Side-chain substitutions in a minibinder for a nuclease toxin domain protein

The target was the HNH/Endo VII superfamily nuclease toxins domain-containing protein from Bdelloidea.

Target sequence: MSEKRWNTSYEPDSQGRINTESDTRKQAFHTAKYANDIPLSQASSRQYMVKDKNTNENLRQWEYTNTKGQKIDIREDRSKIYANGGTQNKHFNAGESGSKLNKQHHYYDTK

Starting binder sequence: SLSDDEKFDLELELMDRFHDKLKKKGYSEEEVQRATYVLYKELEKVYTAEAMYRVFDEVARRYGVSD

All structures were computer models, and the effects on binding were predicted from them rather than measured.

The first candidate changed the binder's D to E at position 4, in helix 1, and T to Q at position 36, in helix 2. D4 had no steady target contact, and T36 only grazed target S41. The pair appeared to leave predicted affinity higher. E4 hydrogen-bonded to target T24 and packed against T24 and K26, while Q36 merely brushed target S41, Q42 and A43. Glutamate's extra methylene probably supplied the reach, although neither substitution was tested alone. This candidate became the parent, the design on which further substitutions were made.

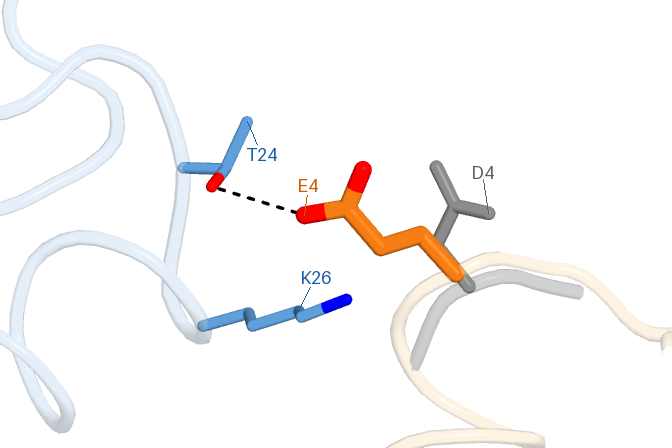
D to E at position 4 beside target T24 and K26, with the old side chain gray, the new one orange and target residues blue. Each close-up shows one of several predicted models, with close polar atoms joined by dashes; the text follows the consensus of the predictions, so the two can differ.

Next came D to E at position 16, in helix 1, where the aspartate hydrogen-bonded to target S44 and Q47. All told, the variant was predicted to bind more strongly, and it became the parent. E16 kept both partners, traded a backbone hydrogen bond at target S44 for one at Q47, and lay along S44 through R46 and Q47. The longer side chain apparently fitted the same charge more closely to this stretch. Binder F8 also exchanged target R25 for H30, M15 reached target A43, and H19 reached target S45.

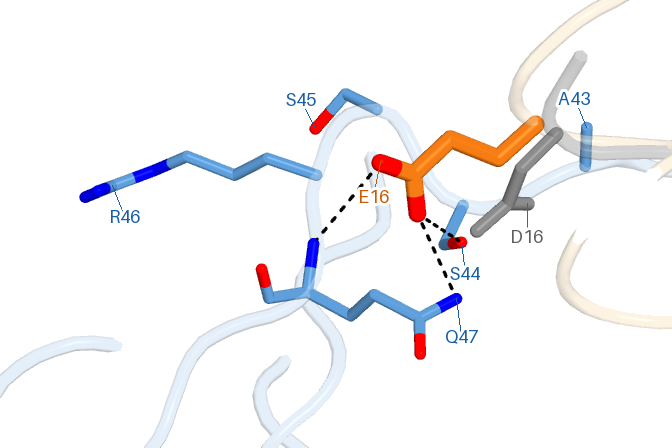
D to E at position 16, with target A43 through Q47.

Helix 2 then received R to K at position 34 and Y to L at position 40. R34 had no steady contact, whereas Y40 rested against target L40 and S41. The prediction classed this mutant as affinity-reducing. The new leucine touched only target S41, and K34 stayed clear, suggesting that the broad aromatic ring had covered this loop better.

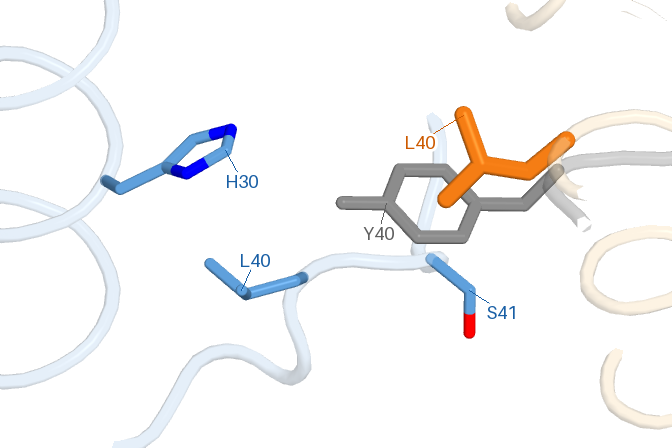
Y to L at position 40, with target H30, L40 and S41.

Another candidate combined E to M at position 16 with Y to Q at position 40, replacing the partners of target S44 through Q47 and of target L40 and S41. Together they seemed to leave modelled affinity lower. M16 packed against target R46 and Q47 without the carboxylate's hydrogen bonds. Q40 bonded to the backbone of target L40 but lacked the ring's packing there. Either loss could have mattered.

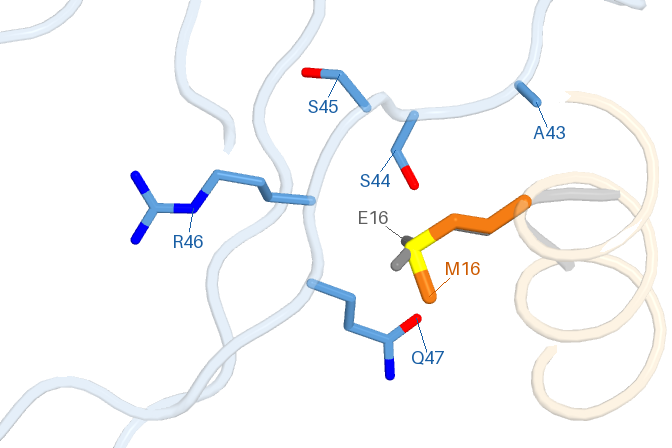
E to M at position 16, with target A43 through Q47.

F to D at position 8, in helix 1, was paired with Q to M at position 36. F8 lay against target K26, F29 and H30, while Q36 skimmed target S41 through A43. Overall, this variant was predicted to bind far more weakly. It could not be placed reliably on the target. A plausible cause was putting a small, charged group where an aromatic ring had covered a target helix.

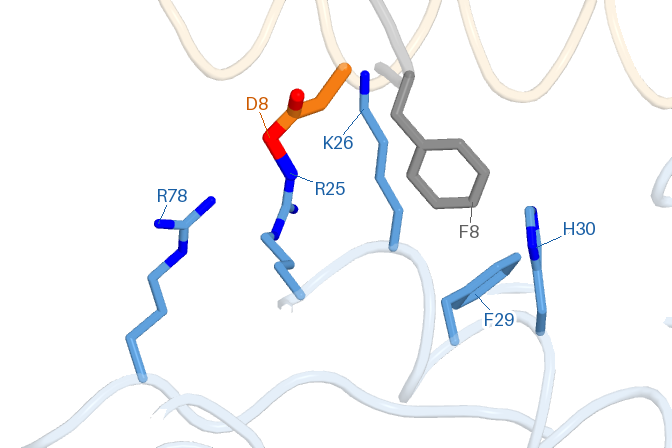
F to D at position 8, with target R25, K26, F29, H30 and R78.

E to R at position 16 and Y to L at position 40 again altered the residues facing target S44 through Q47 and target L40 and S41. The computed classification was strongly affinity-reducing. The binder sat differently, with R16 against target A43 and its new leucine against target W6 and K26. A long, positive side chain may have been poorly tolerated near target R46, compounding the loss of tyrosine.

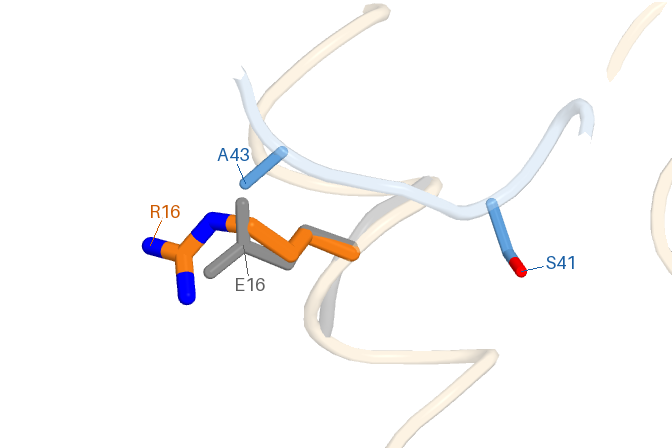
E to R at position 16, with target S41 and A43 and the old binder laid onto the new pose.

The next substitutions were D to S at position 20, in helix 1, and Q to R at position 36. The old residues made only glancing contact, D20 with target S45 and Q36 with target S41 through A43. The pair appeared to leave predicted affinity much lower. No dependable binding arrangement emerged, and such faint original contacts did not explain so large a loss.

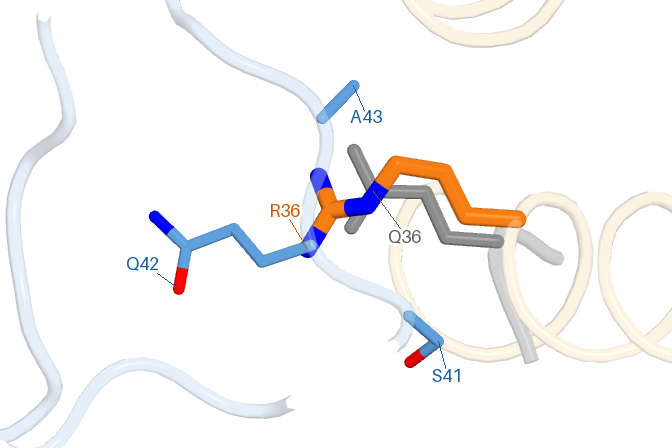
Q to R at position 36, with target S41, Q42 and A43.

E to D at position 16 shortened the side chain along target S44 through Q47, while D to A at position 20 trimmed the one near target S45. On balance, the variant was expected to bind more weakly. D16 returned to its earlier hydrogen bonds without glutamate's packing, and A20 made no steady contact. This agreed with the earlier sign that length mattered at position 16.

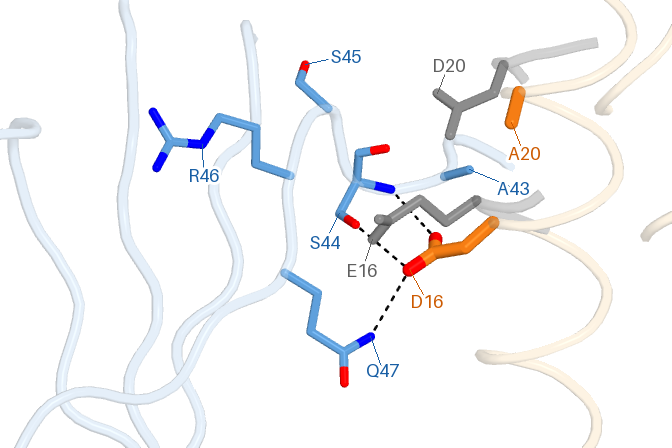
E to D at position 16 and D to A at position 20, with target A43 through Q47.

R to K at position 34, a site without steady target contact, was then tried alone. The mutant was classed as about affinity-neutral in the prediction, and the parent was retained. Lysine kept the charge and likewise found no partner. This pointed to the tyrosine replacement as the likely cause of the loss when positions 34 and 40 changed together.

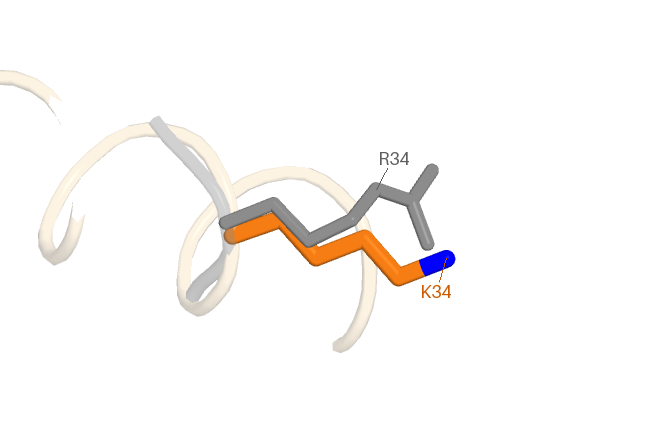
R to K at position 34, with no target residue close enough to draw.

In helix 1, D to Q at position 9 accompanied E to N at position 13. D9 formed a salt bridge with target R25, and E13 lightly touched target Q47. These substitutions seemed to leave computed affinity far lower. The salt bridge vanished, the binder shifted, and E16 lost its packing against target S45 and R46. The charge pair had probably helped hold the helix in register, though position 13 may also have contributed.

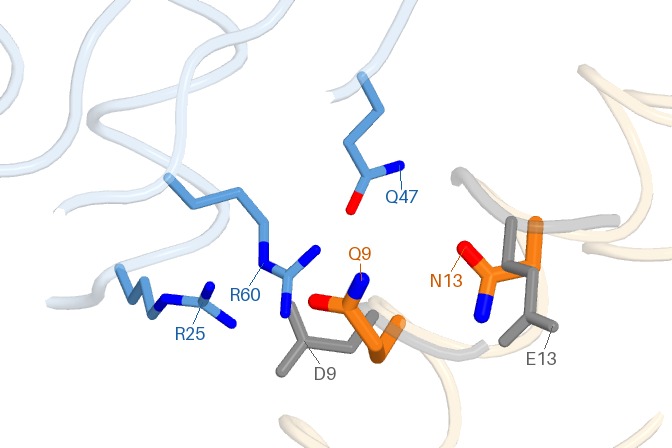
D to Q at position 9 and E to N at position 13, with target R25, Q47 and R60.

F to I at position 8 and E to W at position 16 replaced the ring on target K26, F29 and H30 and the carboxylate bonded to target S44 and Q47. All told, the variant was predicted to bind much more weakly. Its position on the target was uncertain. Isoleucine presumably could not reproduce a flat aromatic face, nor bulky tryptophan the hydrogen bonds of glutamate.

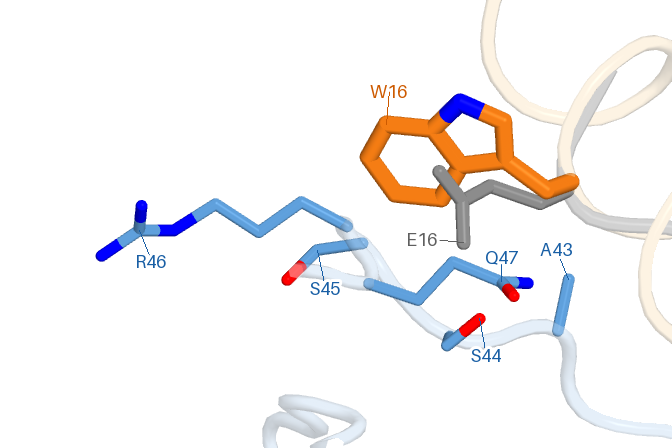
E to W at position 16, with target A43 through Q47 and the variant laid onto the parent's pose.

E to M at position 16 returned alongside Q to M at position 36. E16 had lined target S44 through Q47, and Q36 had grazed target S41 through A43. The predicted class was affinity-reducing. M16 again met target R46 and Q47 without hydrogen bonds, while M36 made little contact. With binder Y40 intact this time, the result strengthened the inference that position 16 needed polar bonding as well as length.

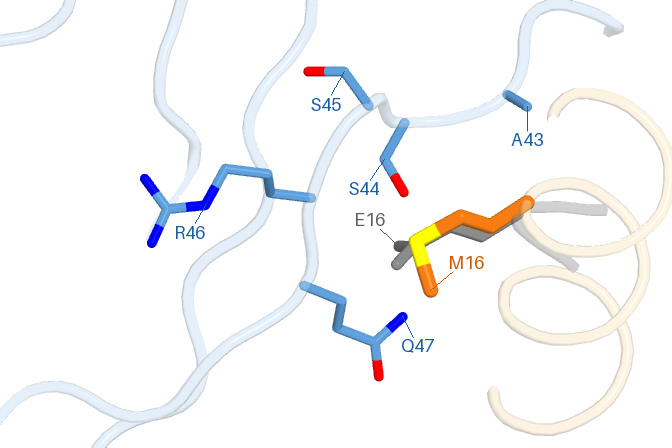
E to M at position 16, beside target A43 through Q47.

E to D at both positions 4 and 16 shortened the residues bonded to target T24 and to target S44 and Q47, respectively. This appeared to leave modelled affinity far lower. D4 lost steady contact, and D16 made hydrogen bonds without glutamate's packing. The drop exceeded that seen when D16 came with A20, suggesting that E4 made a contribution of its own.

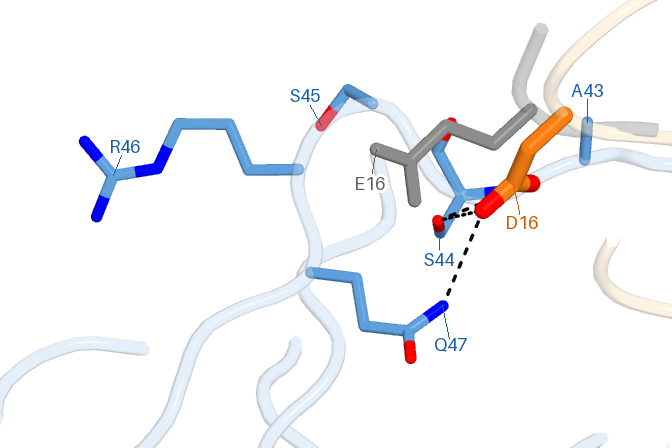
E to D at position 16, with target A43 through Q47.

D to E at position 5, in helix 1, was combined with E to G at position 16. D5 leaned on target R25, and E16 on target S44 through Q47. Taken as a whole, the variant was expected to bind far more weakly. E5 preserved its contact, but G16 only brushed target A43. Glycine was the likelier cause, since it lacks a side chain and tends to destabilize helices.

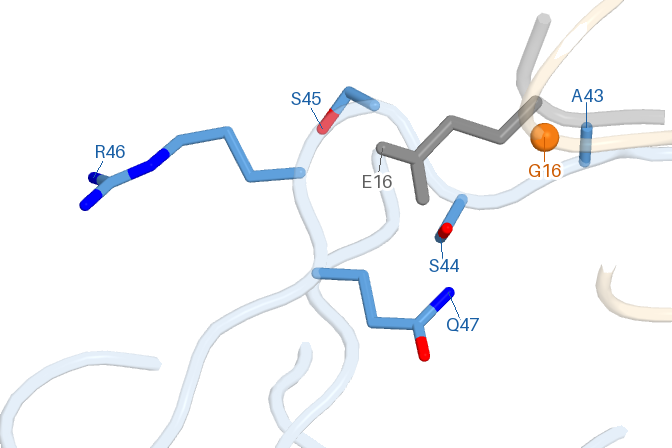
E to G at position 16, with target A43 through Q47.

L to T at position 12 and M to L at position 15 altered the middle of helix 1. L12 nestled against target F29 and W62, and M15 against target A43. The prediction classed the mutant as strongly affinity-reducing. No reliable complex was obtained. Small, polar threonine probably suited the aromatic patch poorly, although its effect was not separated from that of L15.

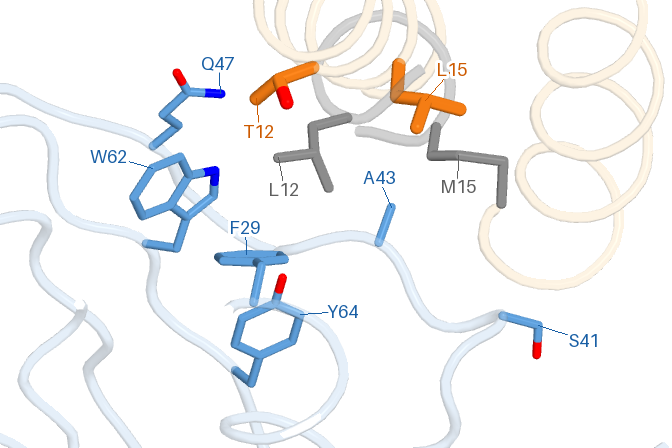
L to T at position 12 and M to L at position 15, with target residues including F29, A43 and W62.

H to R at position 19, in helix 1, came with V to I at position 38, in helix 2. H19 contacted target A43 and S45, while V38 had no steady target partner. The pair seemed to leave predicted affinity higher, and both were kept. R19 packed only against target A43, and I38 stayed off the interface. However, binder Q33 now hydrogen-bonded to target Q42, and Q36 packed against target A43 and bonded to its backbone. The benefit may therefore have been indirect, through better seating of helix 2, and could not be assigned to either substitution.

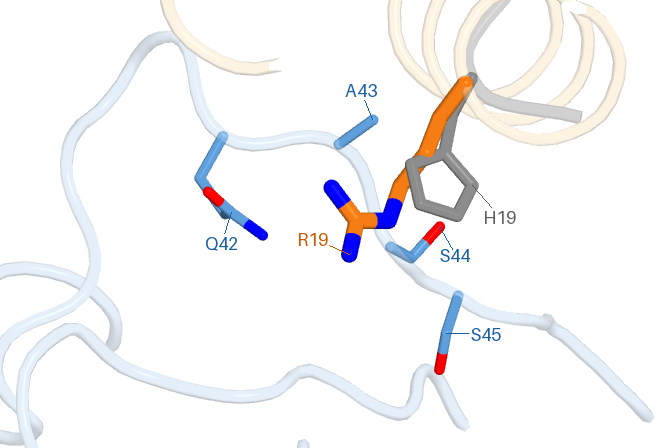
H to R at position 19, with target Q42, A43, S44 and S45.

That candidate was the best overall. Carrying E4, E16, R19, Q36 and I38, it had a confidently modelled interface and was predicted to bind far better than the starting design.

Final binder sequence: SLSEDEKFDLELELMERFRDKLKKKGYSEEEVQRAQYILYKELEKVYTAEAMYRVFDEVARRYGVSD

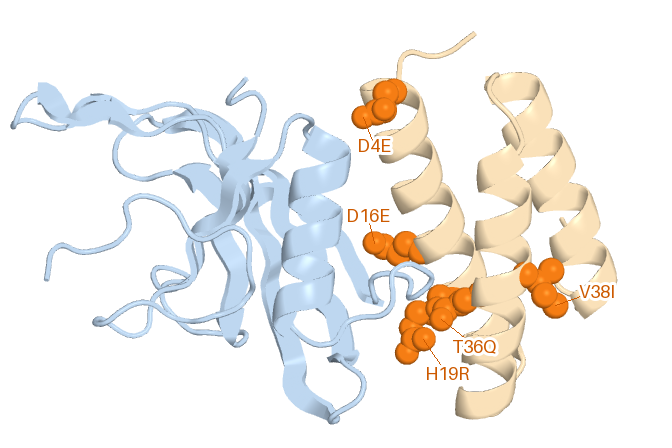
The final complex, with the target pale blue, the binder pale orange and the side chains that differ from the start as orange spheres.

For this target, the predictions favored a first helix with a hydrophobic center and acidic flanks. Aromatic F8 and aliphatic L12 covered the patch around target F29 and W62, E4 reached target T24, and D9 paired with target R25. The clearest preference was glutamate at position 16, long enough to pack along target S44 through Q47 while accepting hydrogen bonds. Against the target loop from L40 to A43, the favored design placed M15, aromatic Y37 and Y40, and hydrogen-bonding Q33 and Q36, with R19 and I38 supported only as a pair. Position 34 tolerated lysine. The changes to avoid, inferred mostly from paired substitutions, were replacing E16, shortening E4, removing the rings at positions 8 and 40, making position 12 polar, neutralizing D9 and E13 together, and combining S20 with R36.